# A nanobody against an XRE family transcriptional regulator

The surface this nanobody covers on its target, an XRE family transcriptional regulator, consists of two helical stretches and the loop residues just beyond them. Small alanines lie there among longer, charged side chains.

Target sequence: MTLSEFFKSATPDERHRLAAACETSSEYLRHCVAKRRKPSPELARKLCAAEPRFTLAELRPDLWAYNSPNEASS

Starting nanobody: QVQLVQSGGGLVQAGGSLRLSCAASVRVSDLSLVGWYRQAPGKQRELVADIVSGLPDYYADSGKGRFTISRDNAKNTVYLQMNRLKPEDTAVYYCHALRLSGGISVAWGQGTQVTVSS

The two are predicted to dock like this:
């Protein structure tokens, strides 16, 4: 799942809960979607940890698409 | 890093109750997110309930009004109280936690089977 796909189906409350779990704001996540701004590597890891439907390869294909998909870091 | 050990679960008749437990190796107050997922055979894993720091507790529609998530900081344990159980609640239940302090740490419990007979 990409961040854009999440925003298509997520309610404002679901967006806010994800953002709070990751110590960021729903406005920042929306700007990542709207401005095509990539989340930082650290934020991408937090997003995957908080929401299992995310993958590092889908959030940052520039950093993880060349490795095996679903390789989670601890 | 965070380790989660589950207990509880088992076989219960429809209308019965179970309490699932999830013991954390760290203070549960240090978790930014802790919650419960479930997965029935042939289905995708779905969120049941969670606690996110600073927000009201969340319940999916499937368990709203029947399930209660709670935590006991003294025991470093998270609970899922499940009342009025139905056969469709039959699944493997997993606890899930995220800690951000001191680096990103994500954990899953080992899973516990809940079987509700009619």
């Amino acid at each position: 799942m990409t961040l854009s796909e999440f925003f298509k189906s997520a309610t404002p409350d679901e967006r806010h809960r994800l953002a709070a779990a990751c110590e960021t704001s729903s406005e920042y996540l929306r700007h990542c979607v709207a401005k095509r701004r990539k989340p930082s590597p650290e934020l991408a890891r937090k997003l995957c940890a908080a929401e299992p439907r995310f993958t590092l390869a889908e959030l940052r294909p520039d950093l993880w698409a060349y490795n095996s998909p679903n390789e989670a870091s601890s | 890093q965070v380790q989660l050990v589950q207990s509880g679960g088992g076989l219960v008749q429809a209308g019965g109750s179970l309490r699932l437990s999830c013991a954390a190796s760290v203070r549960v107050s240090d978790l930014s997110l802790v919650g419960w997922y479930r997965q029935a055979p042939g289905k995708q894993r779905e969120l049941v309930a969670d606690i996110v720091s600073g927000l009201p507790d969340y319940y999916a529609d499937s368990g709203k009004g029947r399930f209660t998530i709670s935590r006991d900081n003294a025991k470093n344990t998270v609970y899922l109280q499940m009342n009025r159980l139905k056969p469709e609640d039959t699944a493997v239940y997993y606890c899930h936690a995220l800690r951000l302090s001191g680096g990103i740490s994500v954990a899953w419990g080992q899973g516990t089977q809940v079987t509700v007979s009619s």

All structures and outcomes here are computed: each effect is inferred from how a predicted complex is rated, and nothing is measured. Numbering runs sequentially along each chain, without an antibody numbering scheme. Each mutant is made from the running best, initially the starting design, and compared with it. Mutations are always in the nanobody, and the residues they touch are the target's.

## Around target R17 and A21

What does S32D/L33T/V52S/P56L do? In CDR1, S32 hydrogen-bonds to the backbone of target A21, and L33 rests on that alanine. In CDR2, V52 covers target R17, A20 and A21, while the backbone of P56 hydrogen-bonds to R17.

Result: The mutant is expected to be a much weaker binder, and it has no reliable pose from which to read contacts. Smaller, polar side chains at 33 and 52 probably cover the alanines poorly, though the four mutations cannot be separated.

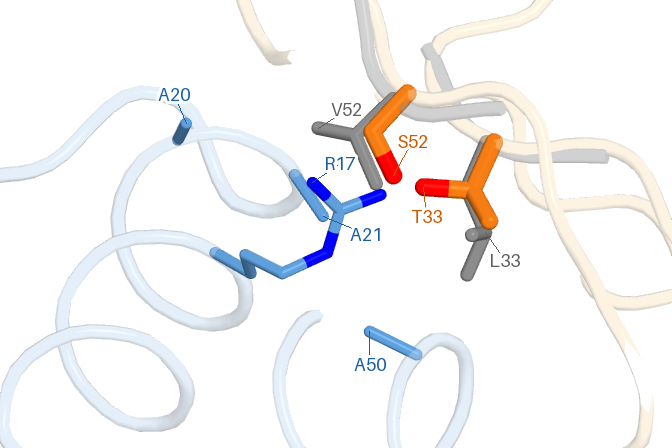
V52S and L33T laid onto the earlier pose near target R17, A20, A21 and A50, with old side chains gray, new ones orange and target residues blue. These views use one predicted model apiece and draw its polar contacts as dashes; the text follows the consensus of the predictions, so the two can differ.

How does V52E/L100Q fare? V52 lies over target R17 and the two alanines, and L100 in CDR3 lies against target C22, E23 and K46.

Result: The modelled interaction gets much weaker, and the nanobody's placement becomes uncertain. Glutamate could in principle pair with R17, but burying its charge against alanines is likely costly. Glutamine also makes position 100 more polar.

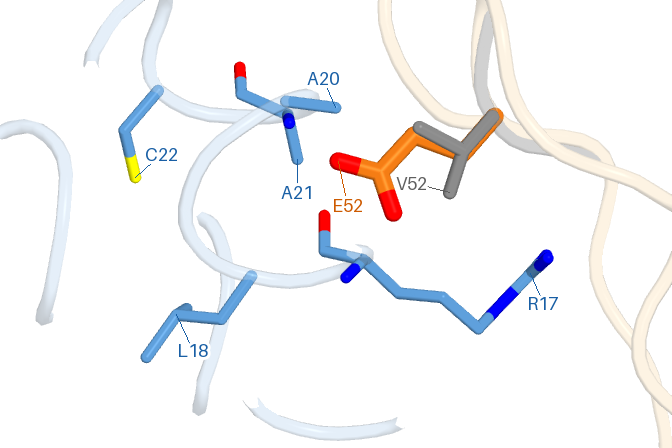
V52E superimposed on the earlier pose, beside target R17, A20 and A21.

What follows from Y58E/L100A? The CDR2 ring of Y58 leans on target R17, while L100 reaches target C22, E23 and K46.

Result: A far weaker binder is expected, with no dependable pose. Alanine is probably too short to fill the leucine's space, and an acid may be a poor substitute at 58.

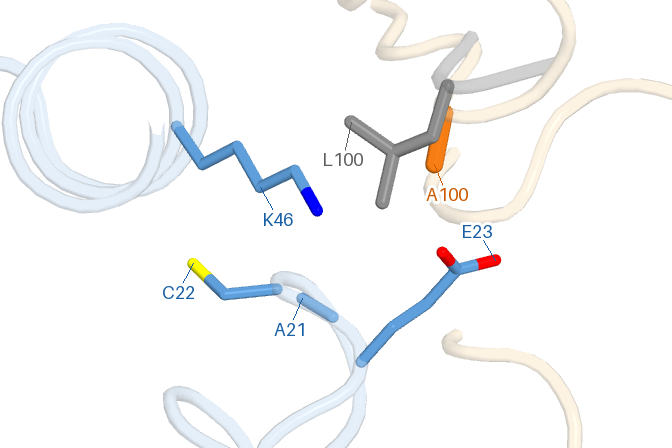
L100A placed in the earlier pose, near target C22, E23 and K46.

## CDR3 and the helix around target K46

What is the effect of D50A/H96Y/I104V/V106F? D50 in CDR2 forms a salt bridge with target R17. In CDR3, H96 hydrogen-bonds to the backbone of target A49 and touches target A50. I104 lies along target E42, R45 and K46, and V106 sits on A49.

Result: The modelled interaction weakens sharply, leaving no trustworthy arrangement. Alanine cannot form the salt bridge, and larger rings at 96 and 106 may crowd the helix. No single mutation can be blamed.

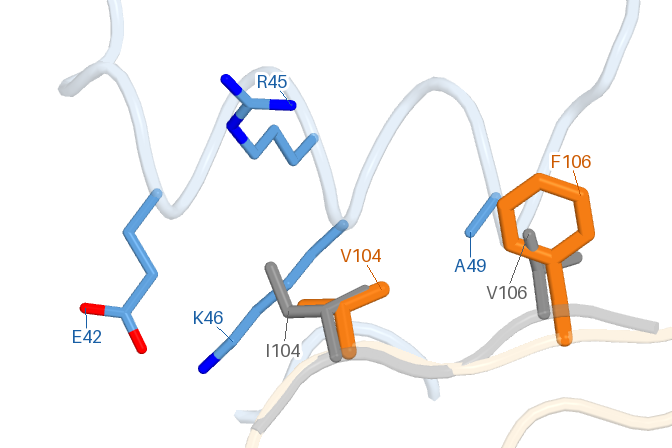
I104V and V106F with target E42, R45, K46 and A49.

Where does S32N/D57N/L100E/I104E lead? S32 bonds to the backbone of target A21, and D57 in CDR2 only grazes target R17. L100 and I104 both rest on target K46 and its neighbours.

Result: This mutant is expected to be a far weaker binder, and its pose is unresolved. Acids might seem suited to target R45 and K46, but target E23 and E42 are also close. The original residues probably rely on nonpolar contact with the carbon stems of these side chains.

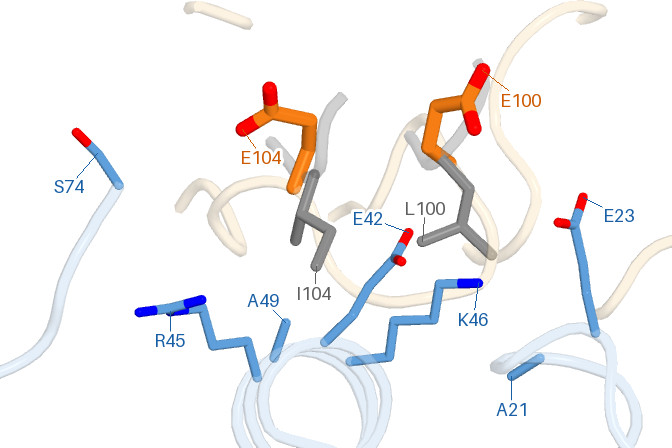
L100E and I104E overlaid on the earlier pose, near target E23, E42, R45 and K46.

What about L100W/I104N? L100 meets target C22, E23 and K46, and I104 meets target E42, R45 and K46.

Result: Again the modelled interaction gets much weaker, without a convincing pose. Tryptophan may be too bulky despite being hydrophobic, while asparagine gives up nonpolar surface at 104.

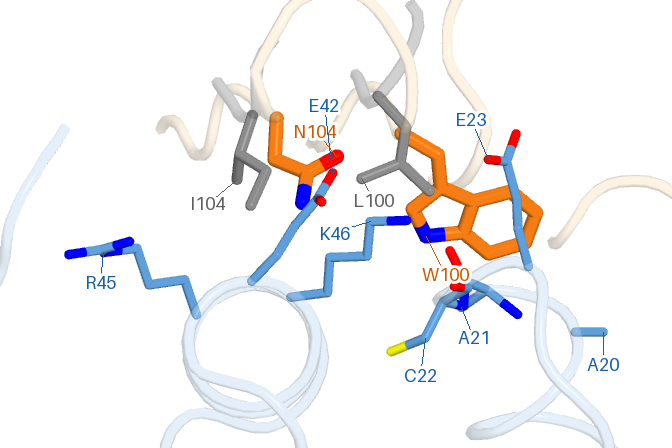
L100W and I104N set into the earlier pose, with target C22, E23, E42, R45 and K46.

## Over the target's alanines

How does V52L/L98D compare? V52 contacts target R17, A20 and A21, and L98 in CDR3 covers target A50.

Result: The expected outcome is a much weaker binder with no settled position. Aspartate puts a charge against a methyl group that cannot compensate for it. Leucine might also overfill position 52, but this pair does not show that on its own.

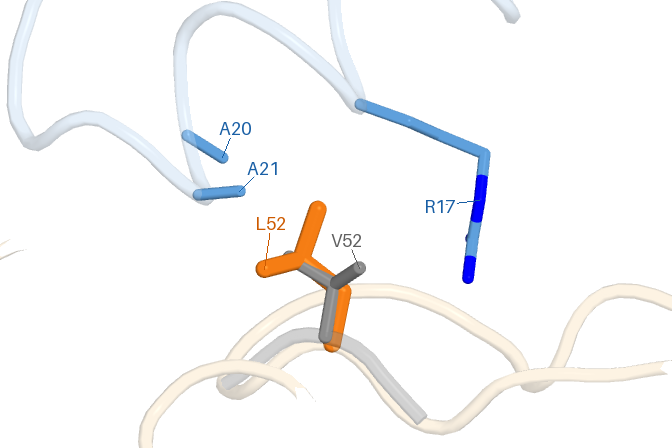
V52L laid onto the earlier pose, next to target R17, A20 and A21.

What happens with S32N/L33D? Both CDR1 residues meet target A21, S32 through a hydrogen bond and L33 through nonpolar contact.

Result: The modelled interaction becomes far weaker, and no clear pose emerges. Asparagine can still form hydrogen bonds, so the likelier cause is a charge replacing leucine over the alanine.

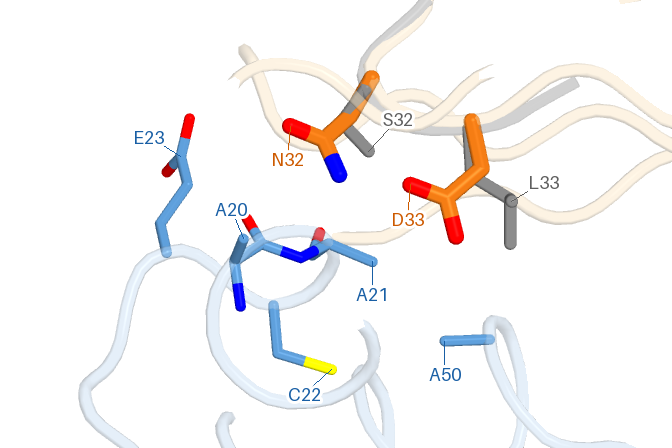
L33D and S32N superimposed on the earlier pose, near target A21, E23 and A50.

What does S32G/L98F/L100R/I104P bring? S32 bonds to target A21, L98 covers target A50, and L100 and I104 share target K46.

Result: A much weaker binder is expected, and its placement is unreliable. Plausible causes include crowding by phenylalanine, arginine's charge near K46, and changes in loop shape from glycine or proline.

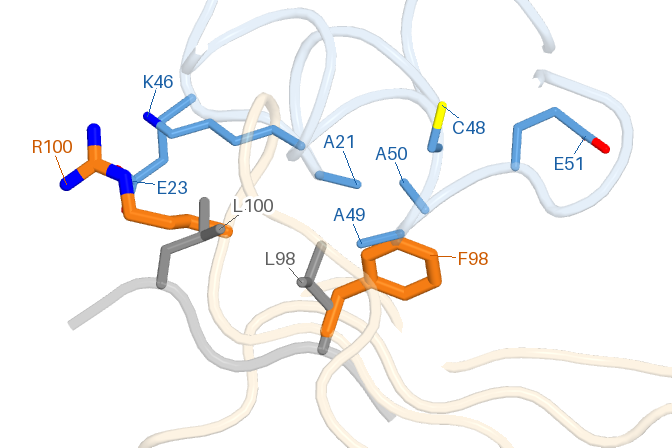
L100R and L98F placed in the earlier pose, with target E23, K46, A49 and A50.

How does the interface respond to D50E/L98P? Nanobody D50 pairs with target R17, and L98 rests on target A50.

Result: The modelled interaction gets far weaker, with no well-defined pose. Glutamate keeps the charge but may reach too far, and proline could distort CDR3 while covering less of the alanine.

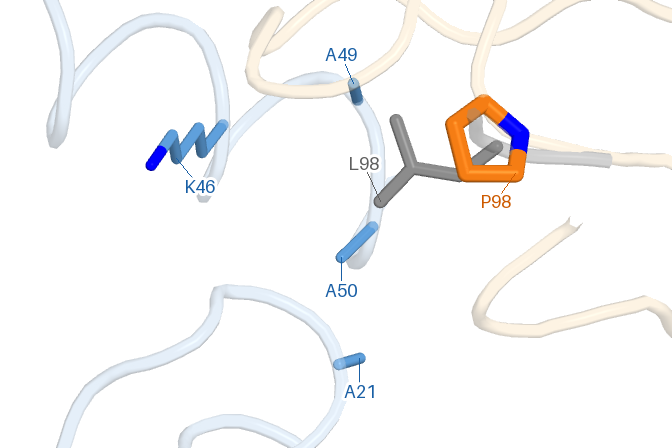
L98P overlaid on the earlier pose, near target K46, A49 and A50.

What comes of H96L/I104K? H96 bonds to the backbone of target A49 and touches target A50, while I104 lies against target E42, R45 and K46.

Result: The mutant is expected to be a much weaker binder and lacks a credible pose. Leucine's side chain cannot make the hydrogen bond, and lysine may be repelled by R45 and K46. The starting design is still the running best.

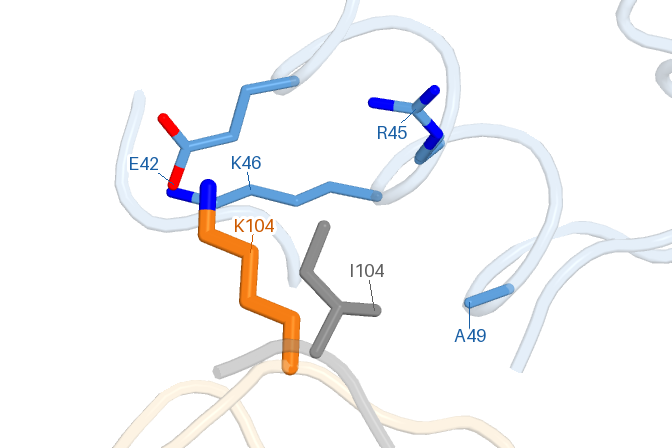
I104K set into the earlier pose, among target E42, R45, K46 and A49.

## CDR2 beside target H16 and R17

What does L55E/P56S do? L55 rests on target R17 and A20, and P56 bonds to R17 through its backbone.

Result: The modelled interaction gets stronger, making this the running best. E55 hydrogen-bonds to target H16 and still touches A20, while S56 keeps the backbone bond to R17. Elsewhere, nanobody I104 loses contact with target E42. The new bond or a less constrained loop could explain the gain.

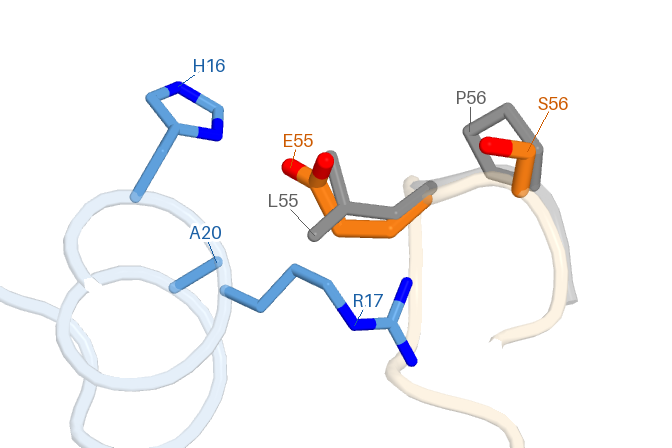
L55E and P56S with target H16, R17 and A20.

How does E55L/D57T fare? E55 bonds to target H16 and touches target A20, while D57 only brushes target R17.

Result: This mutant is expected to be a stronger binder and becomes the running best, with S56 retained. L55 now lies across H16, R17 and A20, and T57 remains at the fringe of R17. The bond to H16 is evidently dispensable. Broader nonpolar contact may replace it, or threonine may help in a way the contacts do not show.

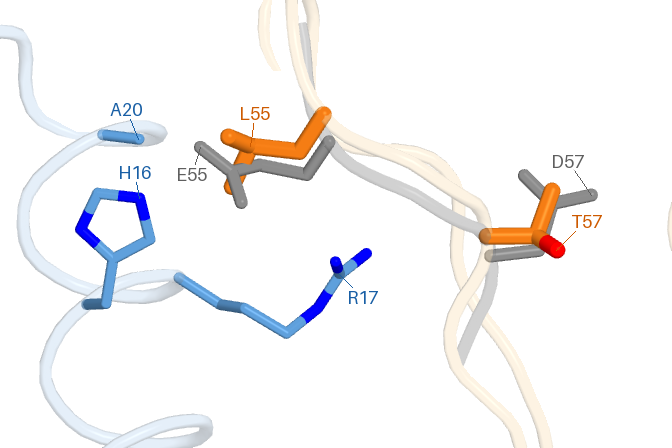
E55L and D57T with target H16, R17 and A20.

What follows from L33V/L55W/T57E/H96M? L33 now touches target A21 and A50, L55 spans target H16, R17 and A20, and T57 skims R17. H96 bonds to the backbone of target A49 and contacts A50.

Result: The modelled interaction gets much weaker and the pose becomes uncertain, so the running best stands. Methionine cannot reproduce the histidine's bond, valine may fall short, and tryptophan may be too large. Restoring an acid at 57 could also contribute.

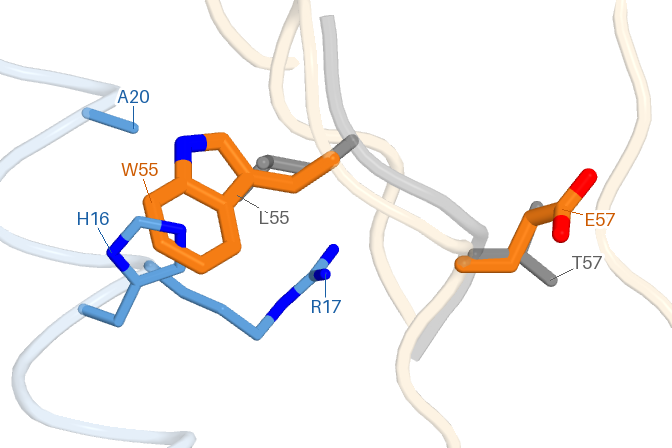
L55W and T57E laid onto the earlier pose, beside target H16, R17 and A20.

## The charged edges of the site

What is the effect of S32N/Y58K/R99L/I104V? S32 bonds to the backbone of target A21. In the running best, Y58 hydrogen-bonds to target E14 and leans on target R17. R99 in CDR3 has no consistent partner, and I104 touches target R45 and K46.

Result: A stronger binder is expected, and all four mutations join the running best. N32 hydrogen-bonds to target E23, and K58 forms a salt bridge with E14 while still lying against R17. V104 keeps both contacts, and L99 has no lasting one. Nanobody D50 loses a backbone hydrogen bond with R17 but keeps its salt bridge.

The new polar pairings are plausible sources of the gain, though neither is isolated. S32N and I104V also appear in earlier mutants predicted to be much weaker, which suggests that the accompanying mutations caused those losses.

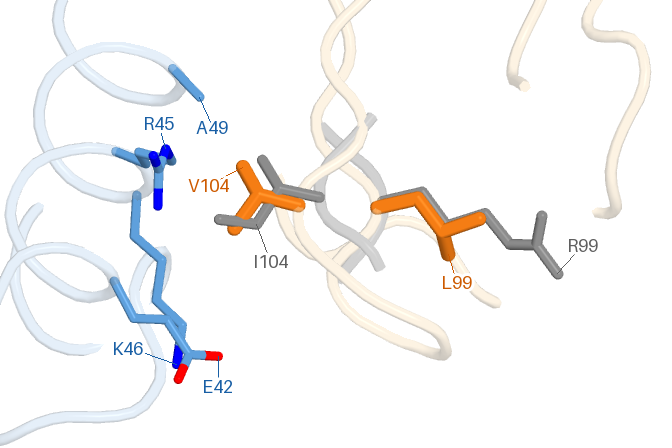
I104V and R99L with target E42, R45, K46 and A49.

What about K58R/V106T? K58 pairs with target E14 and lies against target R17, while V106 sits on target A49.

Result: The modelled interaction gets weaker, and the running best is kept. R58 still touches R17, but it loses the salt bridge and brings its positive charge close to that of R17. T106 still contacts A49. Repulsion and the lost pairing are the likely causes, although threonine's polarity may add to them.

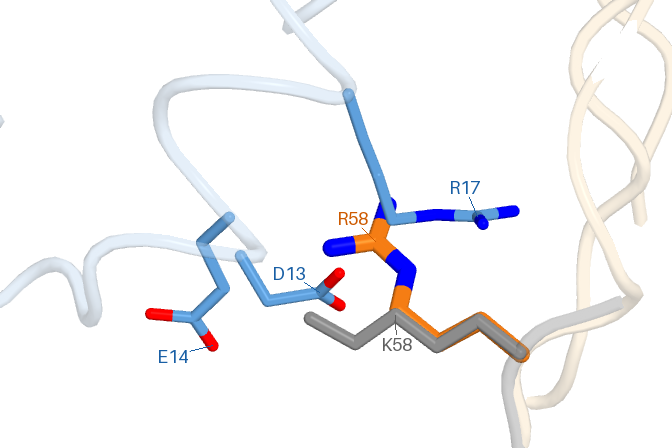
K58R with target D13, E14 and R17.

## What this target wants from a binder

The best design overall carries S32N/P56S/D57T/Y58K/R99L/I104V. It is expected to be a much stronger binder than the starting nanobody, although its predicted interface is only moderately confident.

Final nanobody: QVQLVQSGGGLVQAGGSLRLSCAASVRVSDLNLVGWYRQAPGKQRELVADIVSGLSTKYADSGKGRFTISRDNAKNTVYLQMNRLKPEDTAVYYCHALLLSGGVSVAWGQGTQVTVSS

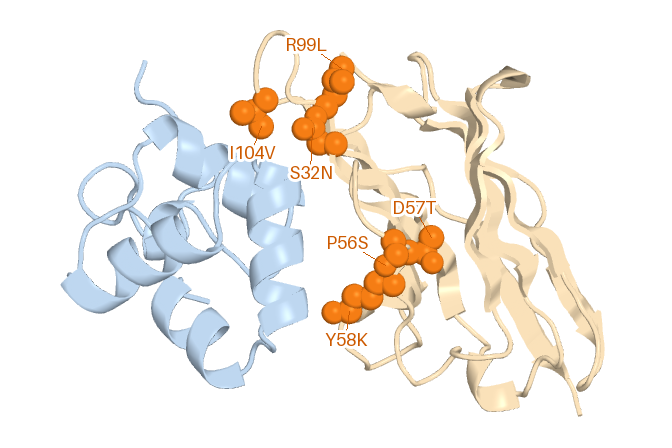
The whole final complex, with the target pale blue, the nanobody pale orange and side chains that differ from the start as orange spheres.

The predictions favor medium-sized aliphatic side chains over the target's alanines and the stems of its charged residues. Nanobody V52 and L55 cover target R17 and A20, with V52 also reaching A21. Nanobody L33 and L98 cover target A50, and V106 covers A49. Nanobody L100 lies against target C22, E23 and K46, and V104 against R45 and K46. Framework residues Y37 and W108, never mutated, rest on target P52.

The favored polar contacts are specific. Nanobody D50 and the backbone of S56 hold target R17, H96 bonds to the backbone of target A49, N32 meets target E23, and K58 pairs with target E14.

The predictions argue against charges or bulky rings at nanobody positions 98 and 100, polar side chains at 33, 52 and 104, replacing D50 or H96, and arginine at 58. Position 55 tolerates glutamate as well as leucine. Every mutant combines several mutations, so these preferences remain inferences.